# A nanobody against a HEPN domain-containing protein

## The starting interface

The starting design was a 118-residue nanobody set against a largely helical patch of a HEPN domain-containing protein. A structure prediction model produced all the structures and binding outcomes here; none was measured.

Target sequence: MKDEVKNWIDSARYDFETAENLFASGRYIYTVFMCHLSLEKMIKAKIEEITGKAPPRSHDLEYLLSIAGLSPDKEAEIFISEISNLSIVTRYPGDFHRMLKDFSKVRTEFILNKTKEIIEWIKKCLTP

Starting nanobody: QVKLEESGGGLVQAGGSLRLSCAASGSISNYEAMGWFRQAPGKEREFVADISLSNGSTYYADSVKGRFTIYRDNYKNTVYLQMNSLKPEDTAVYYCNAWHPLKLRSYWGQGTQVTVSS

Structure prediction before any mutation:
């Protein structure tokens, strides 16, 4: 495994552990944001592995998946699409109160666990 | 789509109890959580309680913890909110909510009024 690919994976792990800490502190909106960032970095790890080049500076997970040549199952594909859209929306406070209502502990825990599953799936798509 | 029908609201004296019901129909198998929110006059809608449909874990707002219990009947696709030791500040319209785990959004019932008199 190249150093650049390992750096992406290590940084993604750091971000996911940050999501776990934010979840434990009841900061659910930012738990979801860190889930997105961790997925972004895992996908970028795959892009660097297959291209040998720095990944695009995009935050669009669907775009990054297409470059990575990753084909998650349908449920994961829908989840990734929706969480990618939430990253864009969190920049505008008009949705803040809706997001507070949508991201209870129970719901955020589901998102955290689903993110972990997808991260582990991407790791299996990487060369050891 | 899921359809949500709330019932069980009404007028009750302080210290009393009510049980709210939310019957879900349609595509409930696609949903991960159901829960209750409430809105008092002049206030924003606030979270009350949530239950996972996959593993049964629950979560409560601090203001209702120890007094309210959320539980479900998997057989009837119905979620209940047992409200004990009711206080006048519990007066609100209570909304049932179903959350889609893949679309990351909520669907709402029409609401049921709970009024707690002193």
């Amino acid at each position: 495994m190249k150093d650049e690919v390992k750096n992406w994976i290590d940084s993604a792990r750091y971000d996911f552990e940050t999501a776990e800490n934010l979840f434990a502190s009841g900061r659910y909106i930012y738990t979801v944001f860190m889930c997105h960032l961790s997925l972004e970095k895992m996908i970028k790890a795959k892009i660097e592995e297959i291209t040998g080049k720095a990944p695009p500076r995009s935050h669009d997970l669907e775009y990054l998946l297409s470059i990575a040549g990753l084909s998650p199952d349908k449920e994961a594909e829908i989840f990734i699409s929706e969480i990618s859209n939430l990253s864009i929306v969190t920049r505008y406070p008009g949705d803040f109160h809706r997001m507070l209502k949508d991201f209870s502990k129970v719901r955020t825990e589901f998102i955290l666990n689903k993110t972990k599953e997808i991260i582990e799936w991407i790791k299996k798509c990487l060369t050891p | 789509q899921v359809k949500l029908e709330e019932s069980g609201g009404g007028l009750v004296q302080a210290g009393g109890s009510l049980r709210l019901s939310c019957a879900a129909s349609g595509s409930i198998s696609n949903y991960e959580a159901m829960g209750w929110f409430r809105q008092a006059p002049g206030k924003e809608r606030e979270f009350v309680a949530d239950i996972s449909l996959s593993n049964g874990s629950t979560y409560y707002a601090d203001s209702v913890k120890g007094r309210f219990t959320i539980y479900r009947d998997n057989y009837k696709n119905t979620v209940y909110l047992q409200m004990n030791s009711l206080k006048p500040e519990d007066t609100a319209v209570y909304y049932c909510n179903a959350w889609h785990p893949l679309k990351l959004r909520s669907y709402w019932g029409q609401g049921t009024q709970v009024t707690v008199s002193s």

Residues are numbered sequentially along each chain, not by an antibody scheme, and every mutation was in the nanobody.

In CDR3, Trp99 lay against the target's Arg107, Phe110 and Ile111, while Leu102 and Leu104 reached the helix running from target Glu75 to Leu86. The nanobody's Asn97 and Ser106 hydrogen-bonded to target Arg107, and Asp50 of CDR2 formed a salt bridge with it. Framework Phe47 and CDR2 Tyr59 met target Ser104 and Lys105, respectively.

## CDR3 and the target helices

The first variant changed tryptophan 99 to glutamine and was predicted to bind far worse. The indole ring had covered target Phe110, Ile111 and part of Arg107, and without it the nanobody could not be placed confidently. A smaller, polar amide probably could not replace that broad nonpolar face.

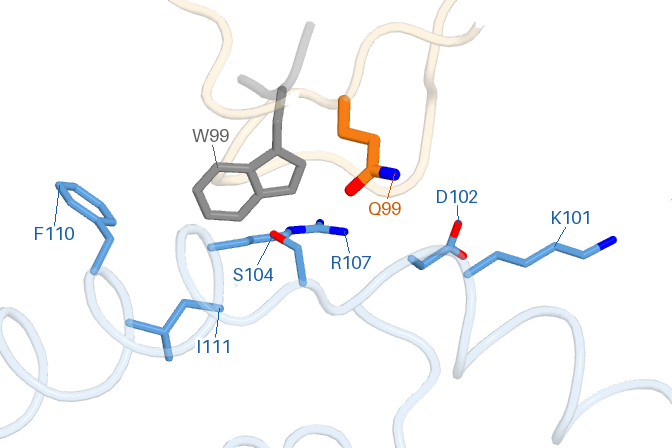
Tryptophan 99 to glutamine near target Arg107, Phe110 and Ile111, with the old side chain gray, the new one orange and target residues blue. Only one of the repeated predictions is pictured each time, with dashes for its possible hydrogen bonds; the text follows the consensus of the predictions, so the two can differ.

Mutating leucine 104 to glutamate was predicted to be very harmful. The leucine had nestled among target Phe79, Glu82, Ile83, Leu86 and Ile111; the variant had no reliable pose. A carboxylate would likely be poorly solvated in that oily pocket and repelled by Glu82.

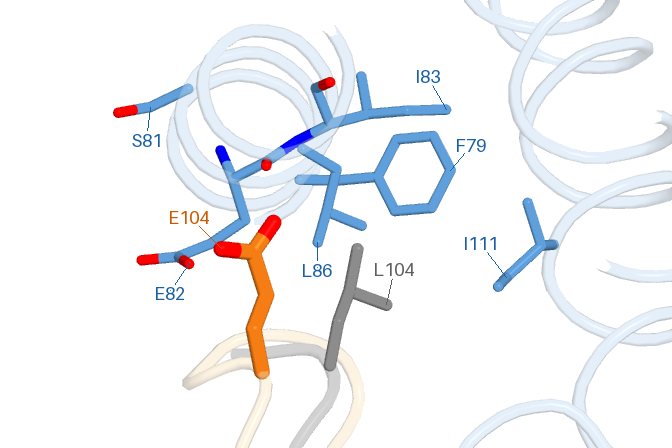
Leucine 104 to glutamate, laid onto the earlier pose, with target Phe79, Glu82, Ile83, Leu86 and Ile111.

With leucine 102 to threonine, predicted affinity rose, and the variant became the current lead. Leucine had touched only target Glu75, whereas threonine also reached Ile78. Its compact shape, with both a hydroxyl and a methyl, may suit this border between charged and nonpolar surface.

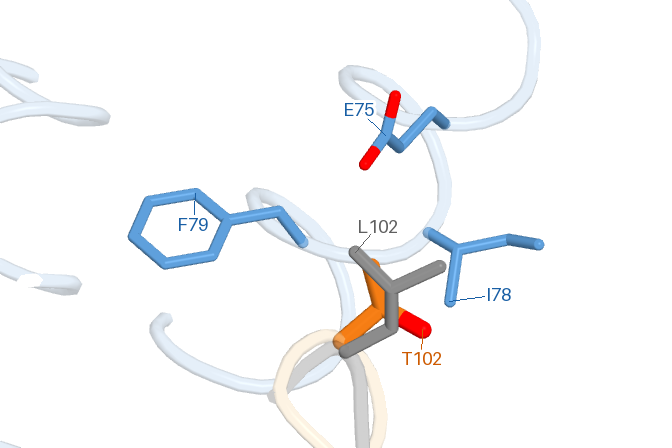
Leucine 102 to threonine beside target Glu75, Ile78 and Phe79.

Taking that threonine 102 to aspartate gave a variant expected to be a much weaker binder. No trustworthy pose emerged. Aspartate would bring a negative charge beside target Glu75 and offer little nonpolar surface to Ile78, either of which might explain the result.

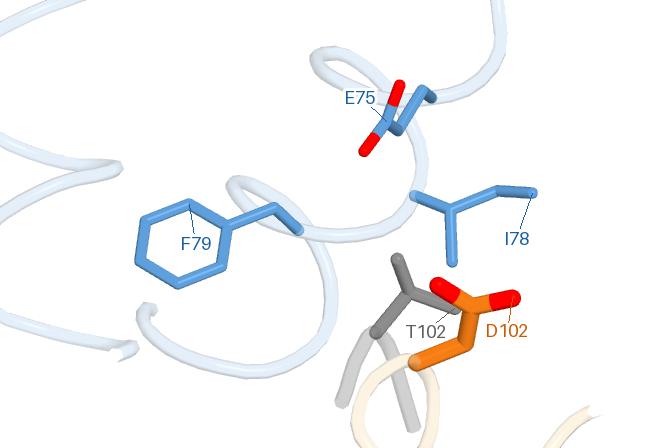
Threonine 102 to aspartate near target Glu75, Ile78 and Phe79.

Serine 106 to aspartate ranked far higher and was carried forward. The serine's hydrogen bond to target Arg107 became a salt bridge. The new carboxylate also sat close to target Asp102, but pairing with the arginine apparently outweighed that repulsion.

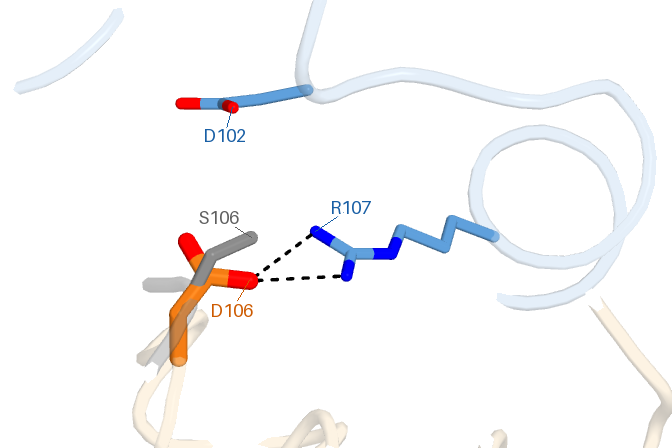
Serine 106 to aspartate with target Asp102 and Arg107.

## CDR2 and the middle of CDR3

One variant combined serine 52 to proline, tyrosine 59 to aspartate and tryptophan 99 to alanine, and its predicted affinity fell sharply. In the current lead's CDR2, Ser52 had grazed target Val106, and Tyr59 had rested against target Tyr28, Ser104 and Lys105. The variant lacked a dependable pose. Losing Trp99 may have sufficed, given the glutamine result, but the three effects could not be separated.

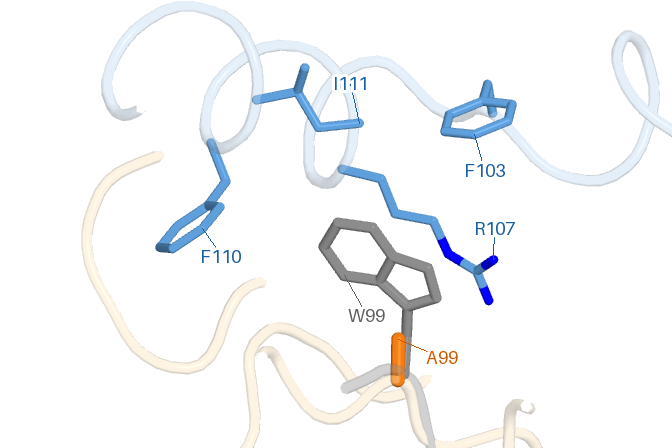
Tryptophan 99 to alanine, laid onto the earlier pose, with target Arg107, Phe110 and Ile111.

The mutation of leucine 104 to valine was predicted to weaken binding greatly. The complex could no longer be modelled with confidence. Valine is nonpolar but shorter, and it branches nearer the backbone, so the pocket around target Ile83 and Ile111 seemed to need leucine's reach and shape as well as its hydrophobicity.

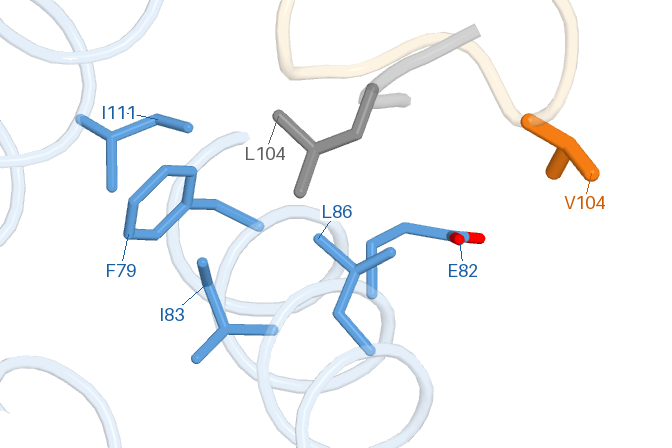
Leucine 104 to valine, laid onto the earlier pose, with target Phe79, Ile83, Leu86 and Ile111.

Exchanging lysine 103 for arginine was predicted to be harmless but no help, and was not kept. Both long, positive side chains only brushed target Ile78 and Glu82, so the interface gained little.

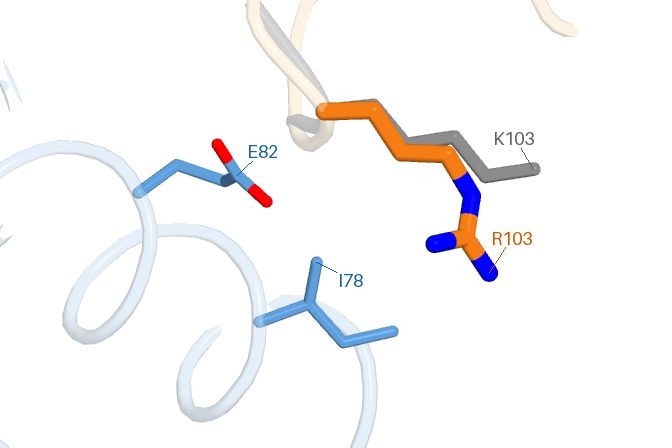
Lysine 103 to arginine beside target Ile78 and Glu82.

Proline 101 to leucine ranked about level with the current lead, which stayed in place. Either residue leaned on target Phe110. Elsewhere, nanobody Phe37 gained contact with target Asp102 and nanobody Thr102 renewed its contact with Ile78, while nanobody Arg45 lost a backbone hydrogen bond to target Lys101. Proline's rigid ring appeared dispensable.

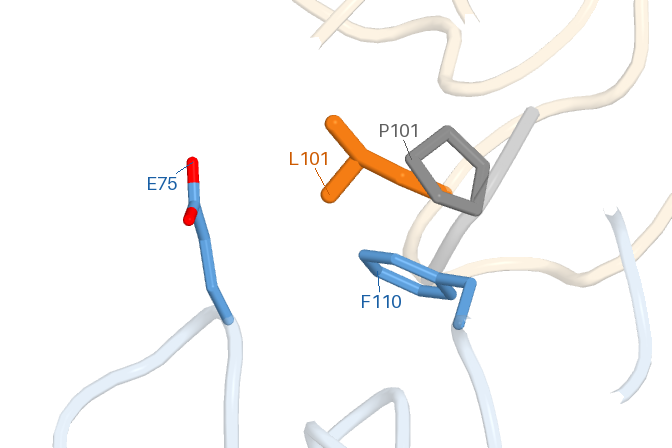
Proline 101 to leucine with target Glu75 and Phe110.

## CDR1 and its neighbouring loops

Together, glutamate 32 to serine, proline 101 to serine and lysine 103 to arginine were predicted to be helpful, and all three entered the current lead. Ser32 in CDR1 and Ser101 in CDR3 stayed against target Phe110, and Ser54 of CDR2 joined them. Arg103 and Thr102 settled onto target Ile78. Meanwhile, nanobody Leu104 lost touch with target Phe79 and Ile83, and the bond from Arg45 to target Lys101 disappeared. Smaller side chains may have let the loops close around Phe110, but no single mutation could be credited; the arginine alone had been neutral.

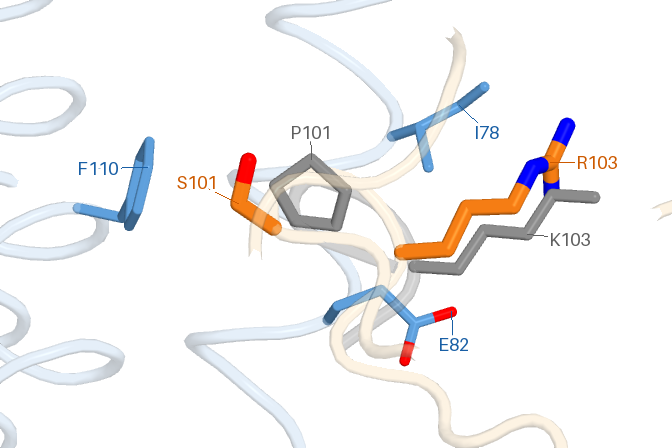
Proline 101 to serine and lysine 103 to arginine, with target Ile78, Glu82 and Phe110.

A variant carrying alanine 33 to tyrosine, tyrosine 59 to methionine and arginine 105 to glycine ranked far lower. Its placement on the target was uncertain. Ala33 in CDR1 and Arg105 in CDR3 had only skimmed target Val106 and Glu82, respectively, while Tyr59 had covered target Tyr28, Ser104 and Lys105. Crowding at 33, loss of the ring at 59 or a floppier CDR3 could each have contributed.

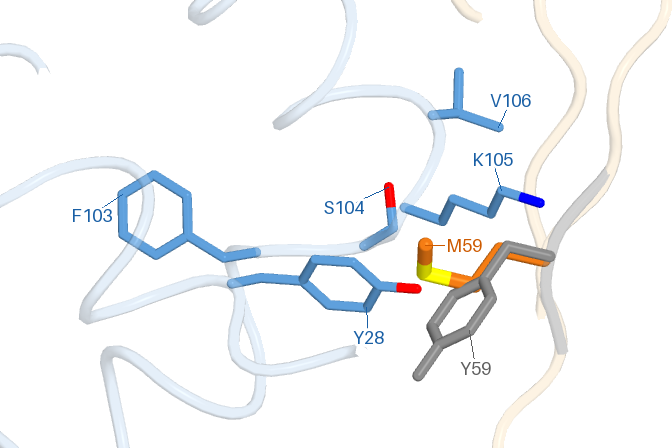
Tyrosine 59 to methionine, laid onto the earlier pose, with target Tyr28, Ser104 and Lys105.

When tryptophan 99 went to glutamate, predicted affinity dropped steeply. No convincing pose was found. Although glutamate could in principle pair with target Arg107, it presumably could not cover Phe110 and Ile111 as the indole had.

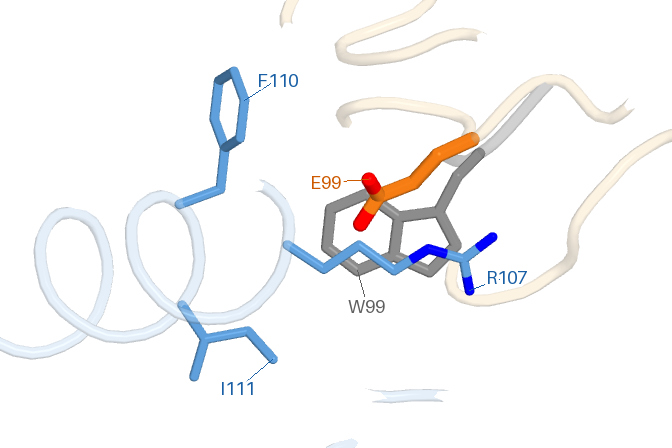
Tryptophan 99 to glutamate, laid onto the earlier pose, with target Arg107, Phe110 and Ile111.

Combining asparagine 97 to aspartate, tryptophan 99 to valine and arginine 103 to tyrosine was expected to give a far weaker binder. These CDR3 mutations altered a hydrogen-bond partner of target Arg107, the ring over Phe110 and a contact with Ile78, and left the pose unresolved. The loss of tryptophan was again a plausible cause, so the variant said little about the other two mutations.

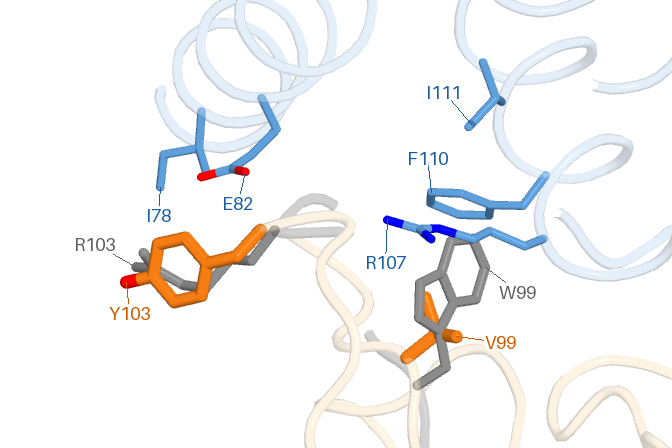
Tryptophan 99 to valine and arginine 103 to tyrosine, with target Ile78, Glu82, Arg107, Phe110 and Ile111.

Serine 32 to histidine, in CDR1, was predicted to bind worse. Histidine still touched target Phe110, but nanobody Ser54 no longer did, and nanobody Leu104 traded target Ile111 for Phe79. The bulkier ring may have nudged the loops out of their close fit.

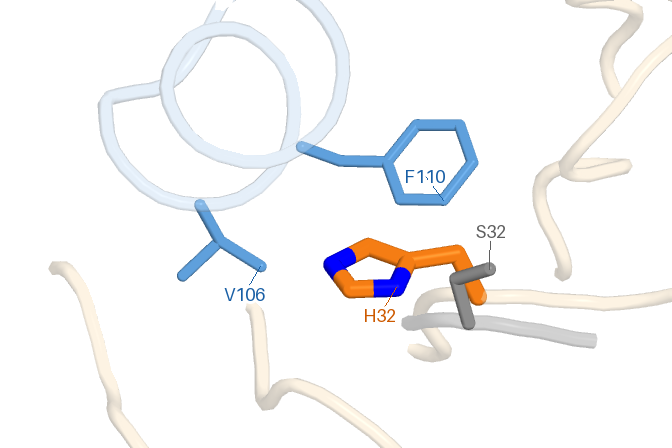
Serine 32 to histidine near target Val106 and Phe110.

Alanine 33 to phenylalanine, threonine 102 to aspartate and arginine 103 to leucine were jointly predicted to be highly harmful. The original residues had met target Val106 (lightly), Glu75 and Ile78, and the variant could not be positioned reliably. Aspartate beside Glu75 had already ranked far lower on its own and may account for this, leaving the other mutations unjudged.

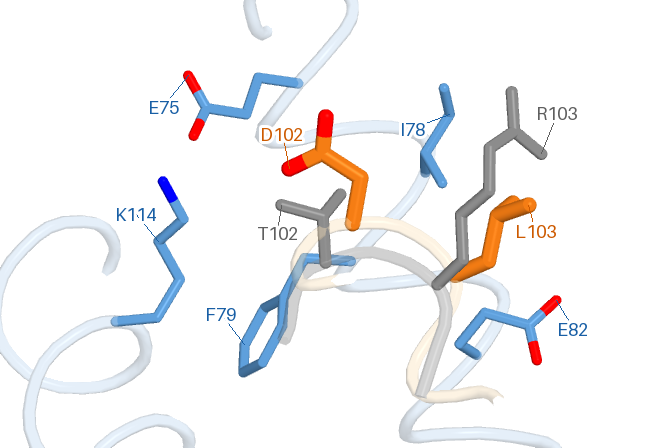
Threonine 102 to aspartate and arginine 103 to leucine, with target Glu75, Ile78, Phe79 and Glu82.

## The final complex

The best design carried glutamate 32 to serine, proline 101 to serine, leucine 102 to threonine, lysine 103 to arginine and serine 106 to aspartate. It was predicted to bind far better than the start, with a confidently modelled interface that also included a salt bridge from framework Glu44 to target Lys101.

Final nanobody: QVKLEESGGGLVQAGGSLRLSCAASGSISNYSAMGWFRQAPGKEREFVADISLSNGSTYYADSVKGRFTIYRDNYKNTVYLQMNSLKPEDTAVYYCNAWHSTRLRDYWGQGTQVTVSS

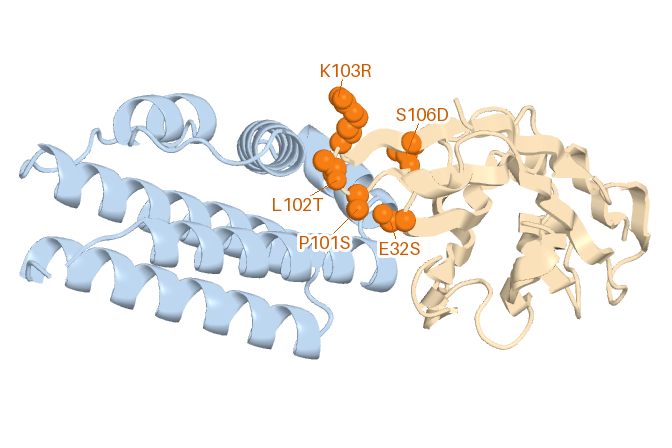
The whole final complex, with the target pale blue, the nanobody pale orange and side chains that differ from the start as orange spheres.

## What the target wants

The predictions favored two CDR3 anchors: tryptophan at 99, spread over target Arg107, Phe110 and Ile111, and leucine at 104, reaching Glu82 and Ile111. Every variant that replaced either ranked far lower. The clearest gain came from aspartate at nanobody position 106, paired with target Arg107 alongside the hydrogen bond from Asn97.

Around that core, the predictions favored threonine at nanobody position 102, against target Glu75 and Ile78, and serine over histidine at 32, beside Phe110. Nanobody positions 101 and 103 tolerated some change. Keeping Tyr59 and a small residue at 33 seemed prudent, though neither was tested alone. The things to avoid were shrinking either anchor, adding bulk at 32, and placing an acidic side chain at 99, 102 or 104.